Q: The target is a DUF6462 family protein from Butyrivibrio sp. AE3004, possibly just one domain of it.

Target sequence: MREGSRARYKEQLKLAKEQGARLLRVKVAEDYFGLARTTLMKYANDCDAVIEVNNNMVWIDREVLENYLLSFRKATSF

Starting minibinder: MSEELKEKIAEIREAGTMEEFLVALNNLLVLMAEEYEEAKGEGDEGRTAKAARITQLISDAQDEALEGFSEELKRAFLEKLMAALAES

Backbone model:
């Protein structure tokens, strides 16, 4: 079911990029932000962007994390 | 039922495409996640369990819609949602 899983993933990424979906599954968030899972989770936890329900449903609040990362904009200037 | 919850439900009812439905589900998910955390922080086991059940319904609906959106899928979700909201 590799093709079905791929289509589901691509649609979720599209939803985030084109429709502004706020809550992203962790794998989708990794690609949205271009971060490895460990780094993604570190930053997401630092800014309280991790949403966990019943210890098994986890989402990343894209809005919170995106704003957090944008706060470093001056630090990335050359 | 709060006005904010009514608004999210109306968005779901009005959704006519997979993309619209998934966005509406995501917006309801934000509200339910907030309810879950608030109820959990207050030690309200009933509200916590209800919010968690609704969050699970949303997650399942997202998975189903990604496999194929239909008006029947949307109607079935709304029926489950209303039943869960009616539980004490």
């Amino acid at each position: 079911m590799r093709e079905g899983s791929r289509a589901r993933y691509k649609e979720q990424l599209k939803l985030a990029k084109e429709q502004g979906a706020r809550l992203l599954r962790v794998k989708v968030a990794e690609d949205y932000f271009g971060l490895a899972r460990t780094t993604l989770m570190k930053y997401a936890n630092d800014c309280d962007a991790v949403i966990e329900v019943n210890n098994n449903m986890v989402w990343i609040d894209r809005e919170v994390l995106e704003n957090y990362l944008l706060s470093f904009r001056k630090a990335t200037s050359f | 039922m709060s006005e904010e919850l009514k608004e999210k439900i109306a968005e779901i009812r009005e959704a006519g495409t997979m993309e619209e439905f998934l966005v509406a589900l995501n917006n309801l998910l934000v509200l339910m996640a907030e309810e879950y955390e608030e109820a959990k922080g207050e030690g309200d086991e009933g509200r916590t369990a209800k919010a968690a059940r609704i969050t699970q319904l949303i997650s399942d609906a997202q998975d189903e819609a990604l496999e194929g959106f239909s008006e029947e899928l949307k109607r079935a979700f709304l029926e489950k949602l209303m039943a869960a909201l009616a539980e004490s």

Every effect on binding described here comes from computation on modelled structures, not from an experiment.

In the first round, is the Y36→W/D63→H variant going to bind the target worse?

A: Yes, it is predicted to be far worse. In the starting binder, Y36 on helix 2 rests against target V53 and hydrogen-bonds to the backbone of N54, while D63 on helix 3 forms salt bridges with target R8 and R25. The variant cannot be placed reliably, so either the bulkier ring or the lost charge could be responsible.

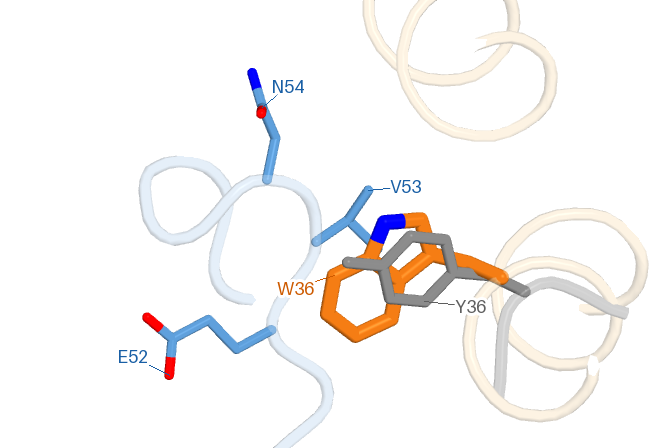
Y36→W near target E52, V53 and N54, with the old side chain gray, the new one orange and the target's residues blue. Only one of the repeated predictions is pictured each time, with dashes for its possible hydrogen bonds; a bond that most other predictions lack is treated as absent in the text.

Q: Rate N26→D/Q62→L as positive, negative or null for affinity.

A: Strongly negative, the prediction says. On helix 2, D26 keeps the asparagine's hydrogen bonds to the backbone of target R22 and L23. On helix 3, leucine cannot make Q62's hydrogen bond to target R25 and only grazes W59. That loss may matter, as may the cost of putting a charged aspartate against the target's backbone.

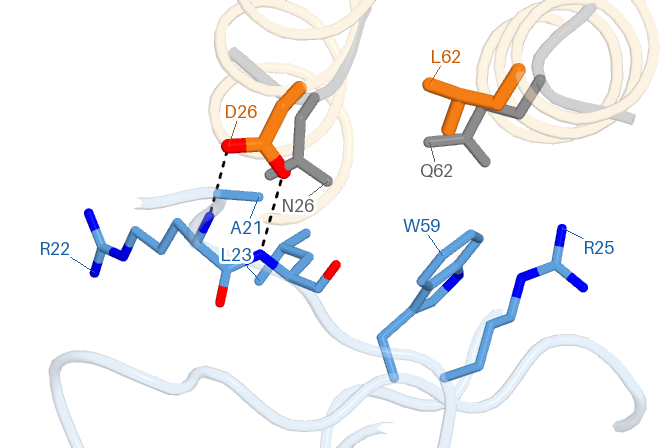
N26→D/Q62→L with target A21, R22, L23, R25 and W59.

Q: Is A52→Q/S59→T a stronger binder than the current lead, or a weaker one?

A: A weaker one, by prediction. Both swaps enlarge small residues on helix 3. Position 52 shifts its contact from target N54 to V53, and T59 loses the serine's hydrogen bond to target R25. Binder Q62 also lets go of R25, and binder A33 of target I51, suggesting that the extra bulk disturbs how the helices sit.

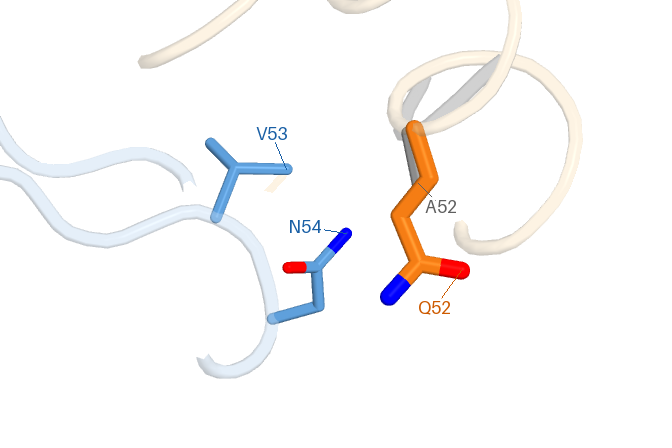
A52→Q beside target V53 and N54.

Q: Does D63→N/E67→S improve affinity?

A: No, predicted affinity drops sharply. Asparagine has nearly the shape of binder D63 but no charge, and the salt bridges to target R8 and R25 fade to glancing contacts. Binder S67 gains a hydrogen bond to R8. Still, removing two acids near these arginines probably costs more than that bond returns.

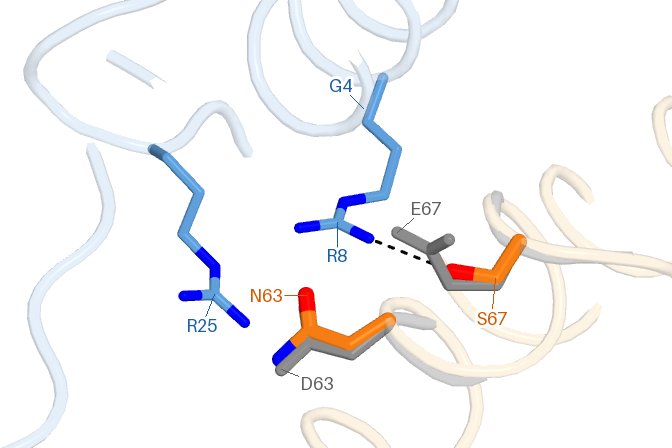
D63→N/E67→S with target G4, R8 and R25.

Q: Is the A76→S variant going to bind worse?

A: No, about equally in the model. Position 76 is on the binder's helix 4, where neither alanine nor serine makes lasting contact with the target. The swap is not kept.

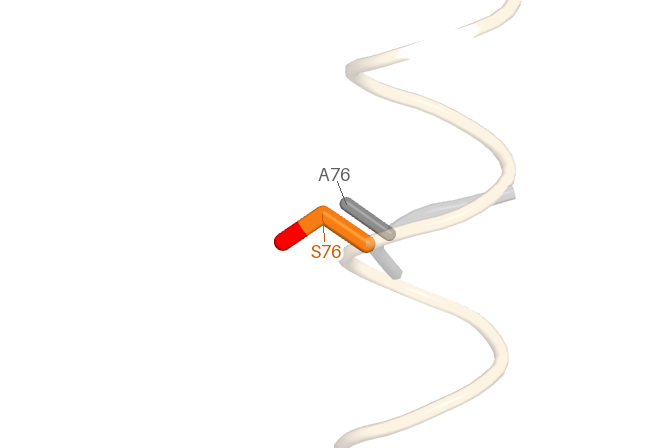
A76→S, with no target residue near enough to draw.

Q: How does V23→L/N26→P rate for affinity?

A: Very negative, most likely, going by the model. Binder L23 keeps the valine's contact with target Q19 and adds A21. Proline, however, lacks the amide through which N26 binds the backbone of target R22 and L23, and it tends to distort a helix. Contacts from binder V30 to target R22, A33 to I51 and Q62 to R25 also go. Proline is the likelier cause.

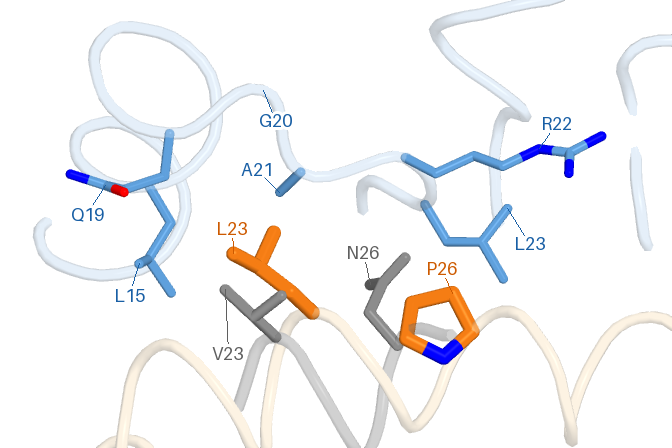
V23→L/N26→P with target L15, Q19, A21, R22 and L23.

Q: Which describes N26→Q/E67→A, stronger than the current lead or weaker?

A: Neither; it is expected to bind equivalently. Binder Q26 retains the contact with target A21 and the backbone hydrogen bonds to R22 and L23, so a longer neutral amide seems able to do the same job. Position 67 only brushes the target before and after. The starting design remains the lead.

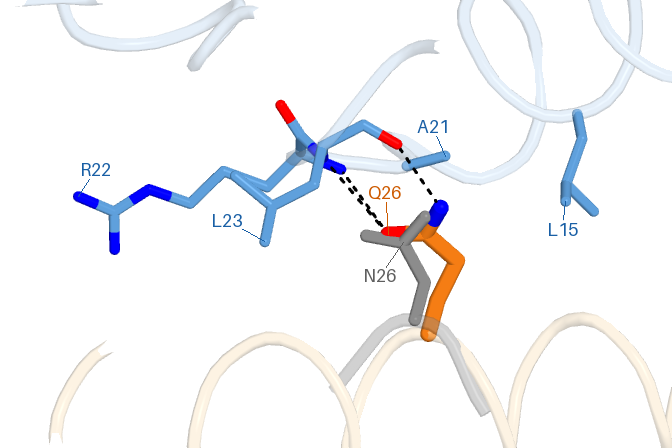
N26→Q among target L15, A21, R22 and L23.

Q: Can you tell me whether M18→K/E37→R improves affinity?

A: Yes, predicted affinity improves. Both positions on helix 2 made only faint contact before, M18 with target E11 and E37 with target E52. Now K18 lies against E11 and forms a salt bridge with it, while R37 forms another with target D48. Matching these acids with positive charges plausibly explains the gain, though the share of each is unknown. This becomes the current lead.

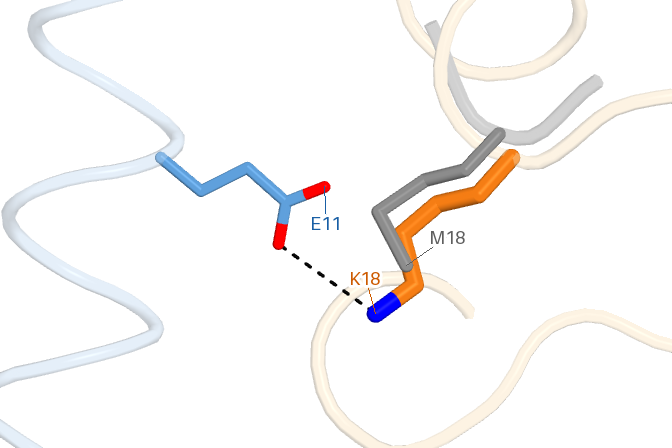
M18→K beside target E11.

Q: Is the Y36→E/Q56→Y variant going to bind worse?

A: Yes, much worse in the prediction, with no dependable bound arrangement. Binder Y36 covered target V53, and Q56 lay against target M57. Glutamate is a poor partner for a nonpolar side chain, and tyrosine may be too bulky at 56, but both explanations are conjecture.

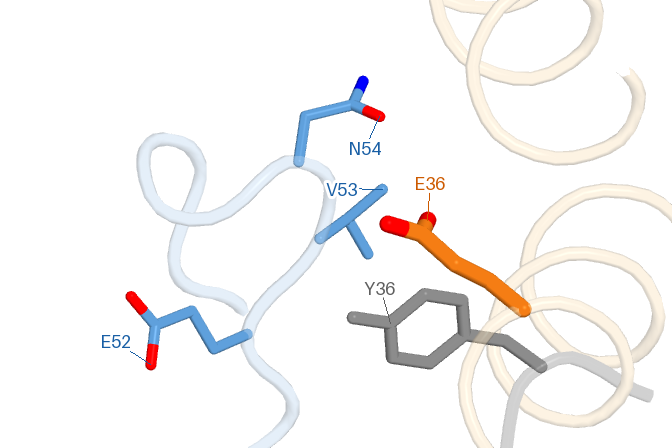
Y36→E near target E52, V53 and N54.

Q: Positive, negative or null for V30→D/Y36→F?

A: Heavily negative, as computed, and again the binder's placement is uncertain. Its V30 sat against target R22 and L23, so aspartate would bring a charge onto a leucine. F36 keeps the ring but loses the hydroxyl. The aspartate looks more disruptive, although the pair cannot be separated.

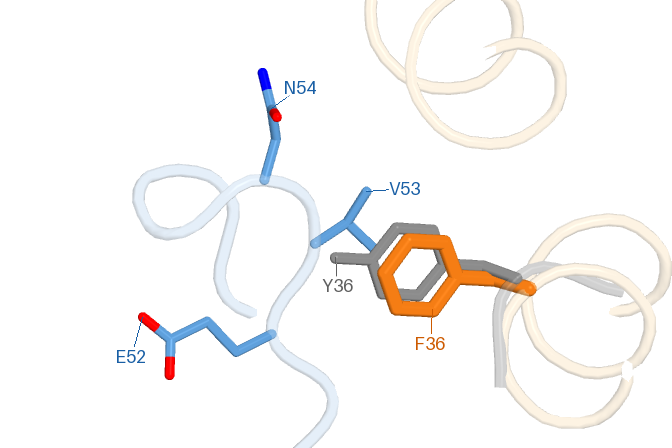
Y36→F near target E52, V53 and N54, with the variant laid onto the earlier design's pose.

Q: Is T55→I stronger or weaker than the current lead?

A: A stronger binder, according to the model. Position 55 on helix 3 touches target V53, M57 and W59 both before and after. Isoleucine is branched like threonine but replaces its hydroxyl with hydrocarbon, which probably suits this nonpolar patch better. As a lone swap it earns the credit, and it joins K18 and R37 in the lead.

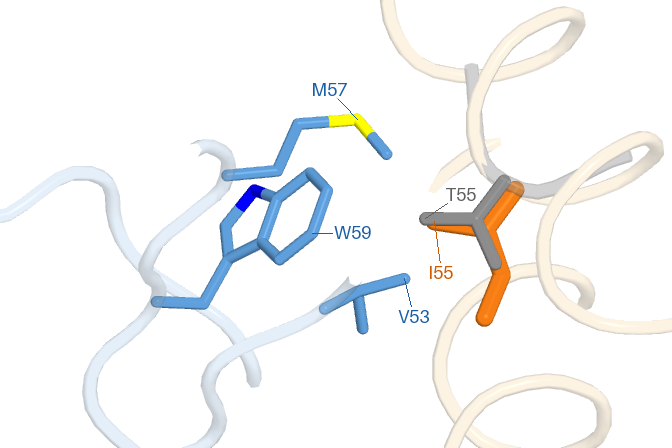
T55→I against target V53, M57 and W59.

Q: Does V30→A/Y36→W improve affinity?

A: No, modelled affinity falls steeply. Binder A30 still touches target R22 but no longer reaches L23. W36 spreads over target I51, E52 and V53, where tyrosine in the current lead contacts just V53. Binder E34 gains a salt bridge to target R22, but R37 loses D48 and Q62 loses R25. The broader ring apparently fails to offset these losses, and may cause some.

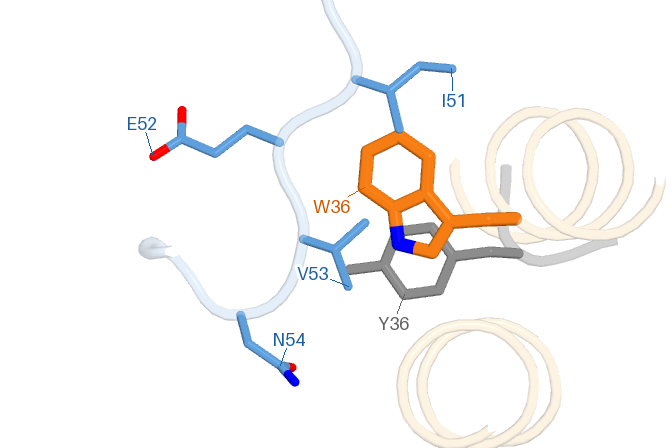
Y36→W with target I51, E52, V53 and N54.

Q: Is the L29→F/L66→Q variant going to bind worse?

A: Yes, it is expected to be far worse, and no trustworthy complex emerges. Binder L29 nestled against target L23 and W59, and L66 lay along target R8 and Q12. Phenylalanine might crowd the first site, while glutamine gives up nonpolar surface at the second.

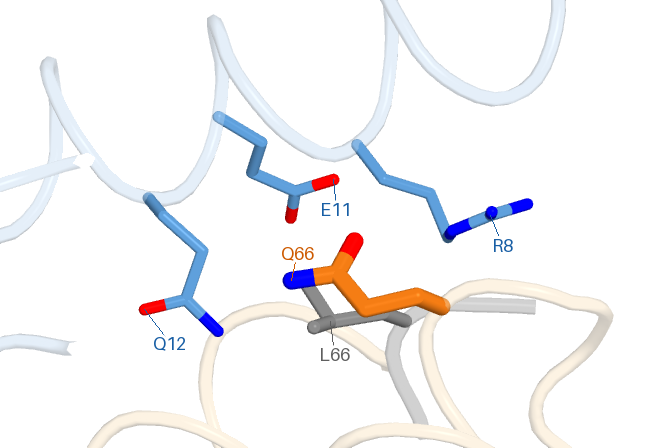
L66→Q near target R8, E11 and Q12.

Q: Rate Y36→S/D63→E for affinity.

A: Negative, most likely, on the prediction. Binder S36 is too short to stay in contact with target V53. E63 preserves the charge, yet the aspartate's salt bridge to target R25 dwindles to a light touch, suggesting that length matters there as well.

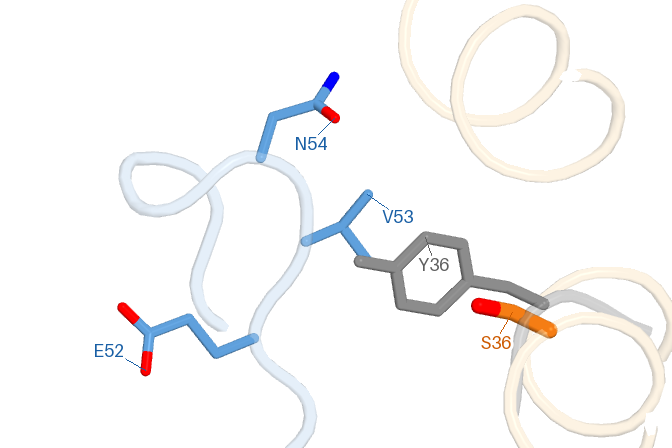
Y36→S near target E52, V53 and N54.

Q: Is I55→W/S59→A a stronger binder than the current lead, or a weaker one?

A: A much weaker one, as modelled. Binder W55 keeps target V53, M57 and W59 and also reaches L23 and I51. Binder A59 hydrogen-bonds to target R25 only through backbone and loses the serine's contact with W59. The links from binder R37 to D48 and Q62 to R25 disappear too. Tryptophan may overfill the site and shift the binder, though losing the serine hydroxyl could also count.

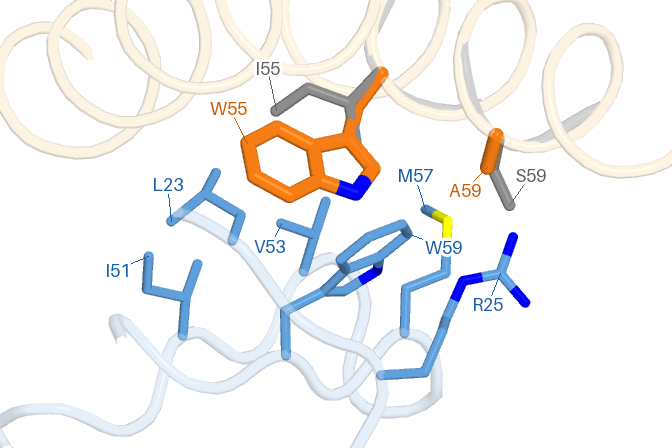
I55→W/S59→A with target L23, R25, I51, V53, M57 and W59.

Q: Does E19→T/V23→L improve affinity?

A: Yes, the computed affinity improves. Binder E19 sat close to target E11, an acid facing an acid. Threonine removes that likely repulsion and rests against target Q19. Binder L23 keeps Q19 and exchanges target L15 for A21. Either swap may contribute, and both are kept. Leucine's success in this pairing also strengthens the suspicion that proline was the trouble in V23→L/N26→P.

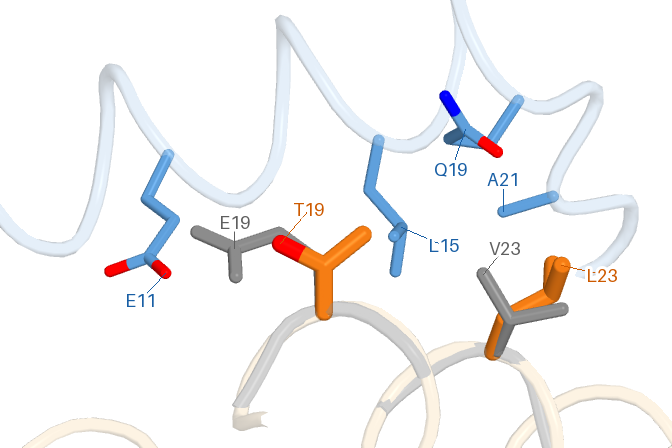
E19→T/V23→L with target E11, L15, Q19 and A21.

Q: Which design is best overall?

A: The one carrying M18→K/E19→T/V23→L/E37→R/T55→I. It is predicted to bind far better than the start, and its interface is modelled with confidence.

Final sequence: MSEELKEKIAEIREAGTKTEFLLALNNLLVLMAEEYREAKGEGDEGRTAKAARIIQLISDAQDEALEGFSEELKRAFLEKLMAALAES

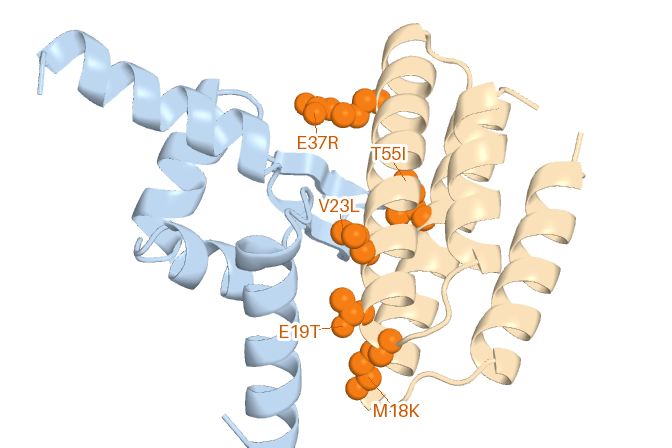
The final complex, with the target pale blue, the binder pale orange and side chains that differ from the start shown as orange spheres.

Q: What does this target want from a binder?

A: The predictions favor a nonpolar center of moderate bulk on helices 2 and 3. Binder I55 covers target V53, M57 and W59, the one gain traced to a single swap. Binder L29, V30 and A33 meet target L23, W59 and I51, while L22, L23 and L66 lie along the target's helical stretch from R8 to Q19. Tyrosine is the safest choice at 36, against target V53: every replacement fared worse, though always alongside another swap.

Around that center, they favor a neutral amide at binder 26 for the backbone of target R22 and L23, and serine at 59 for target R25. Charges should be complementary, with binder K18 facing target E11, R37 facing D48, and no acid at binder 19. Acids suit the region near target R8 and R25. Binder E67 pairs with R8 in the final model, and although D63's salt bridges are no longer evident there, every variant that replaced it lost ground.

The paired swaps caution against proline at binder 26, a charged or smaller residue at 30, and large rings at 29, 36 and 55 beyond the existing tyrosine. Touching more of the target is no gain in these predictions when established salt bridges and hydrogen bonds are lost along the way.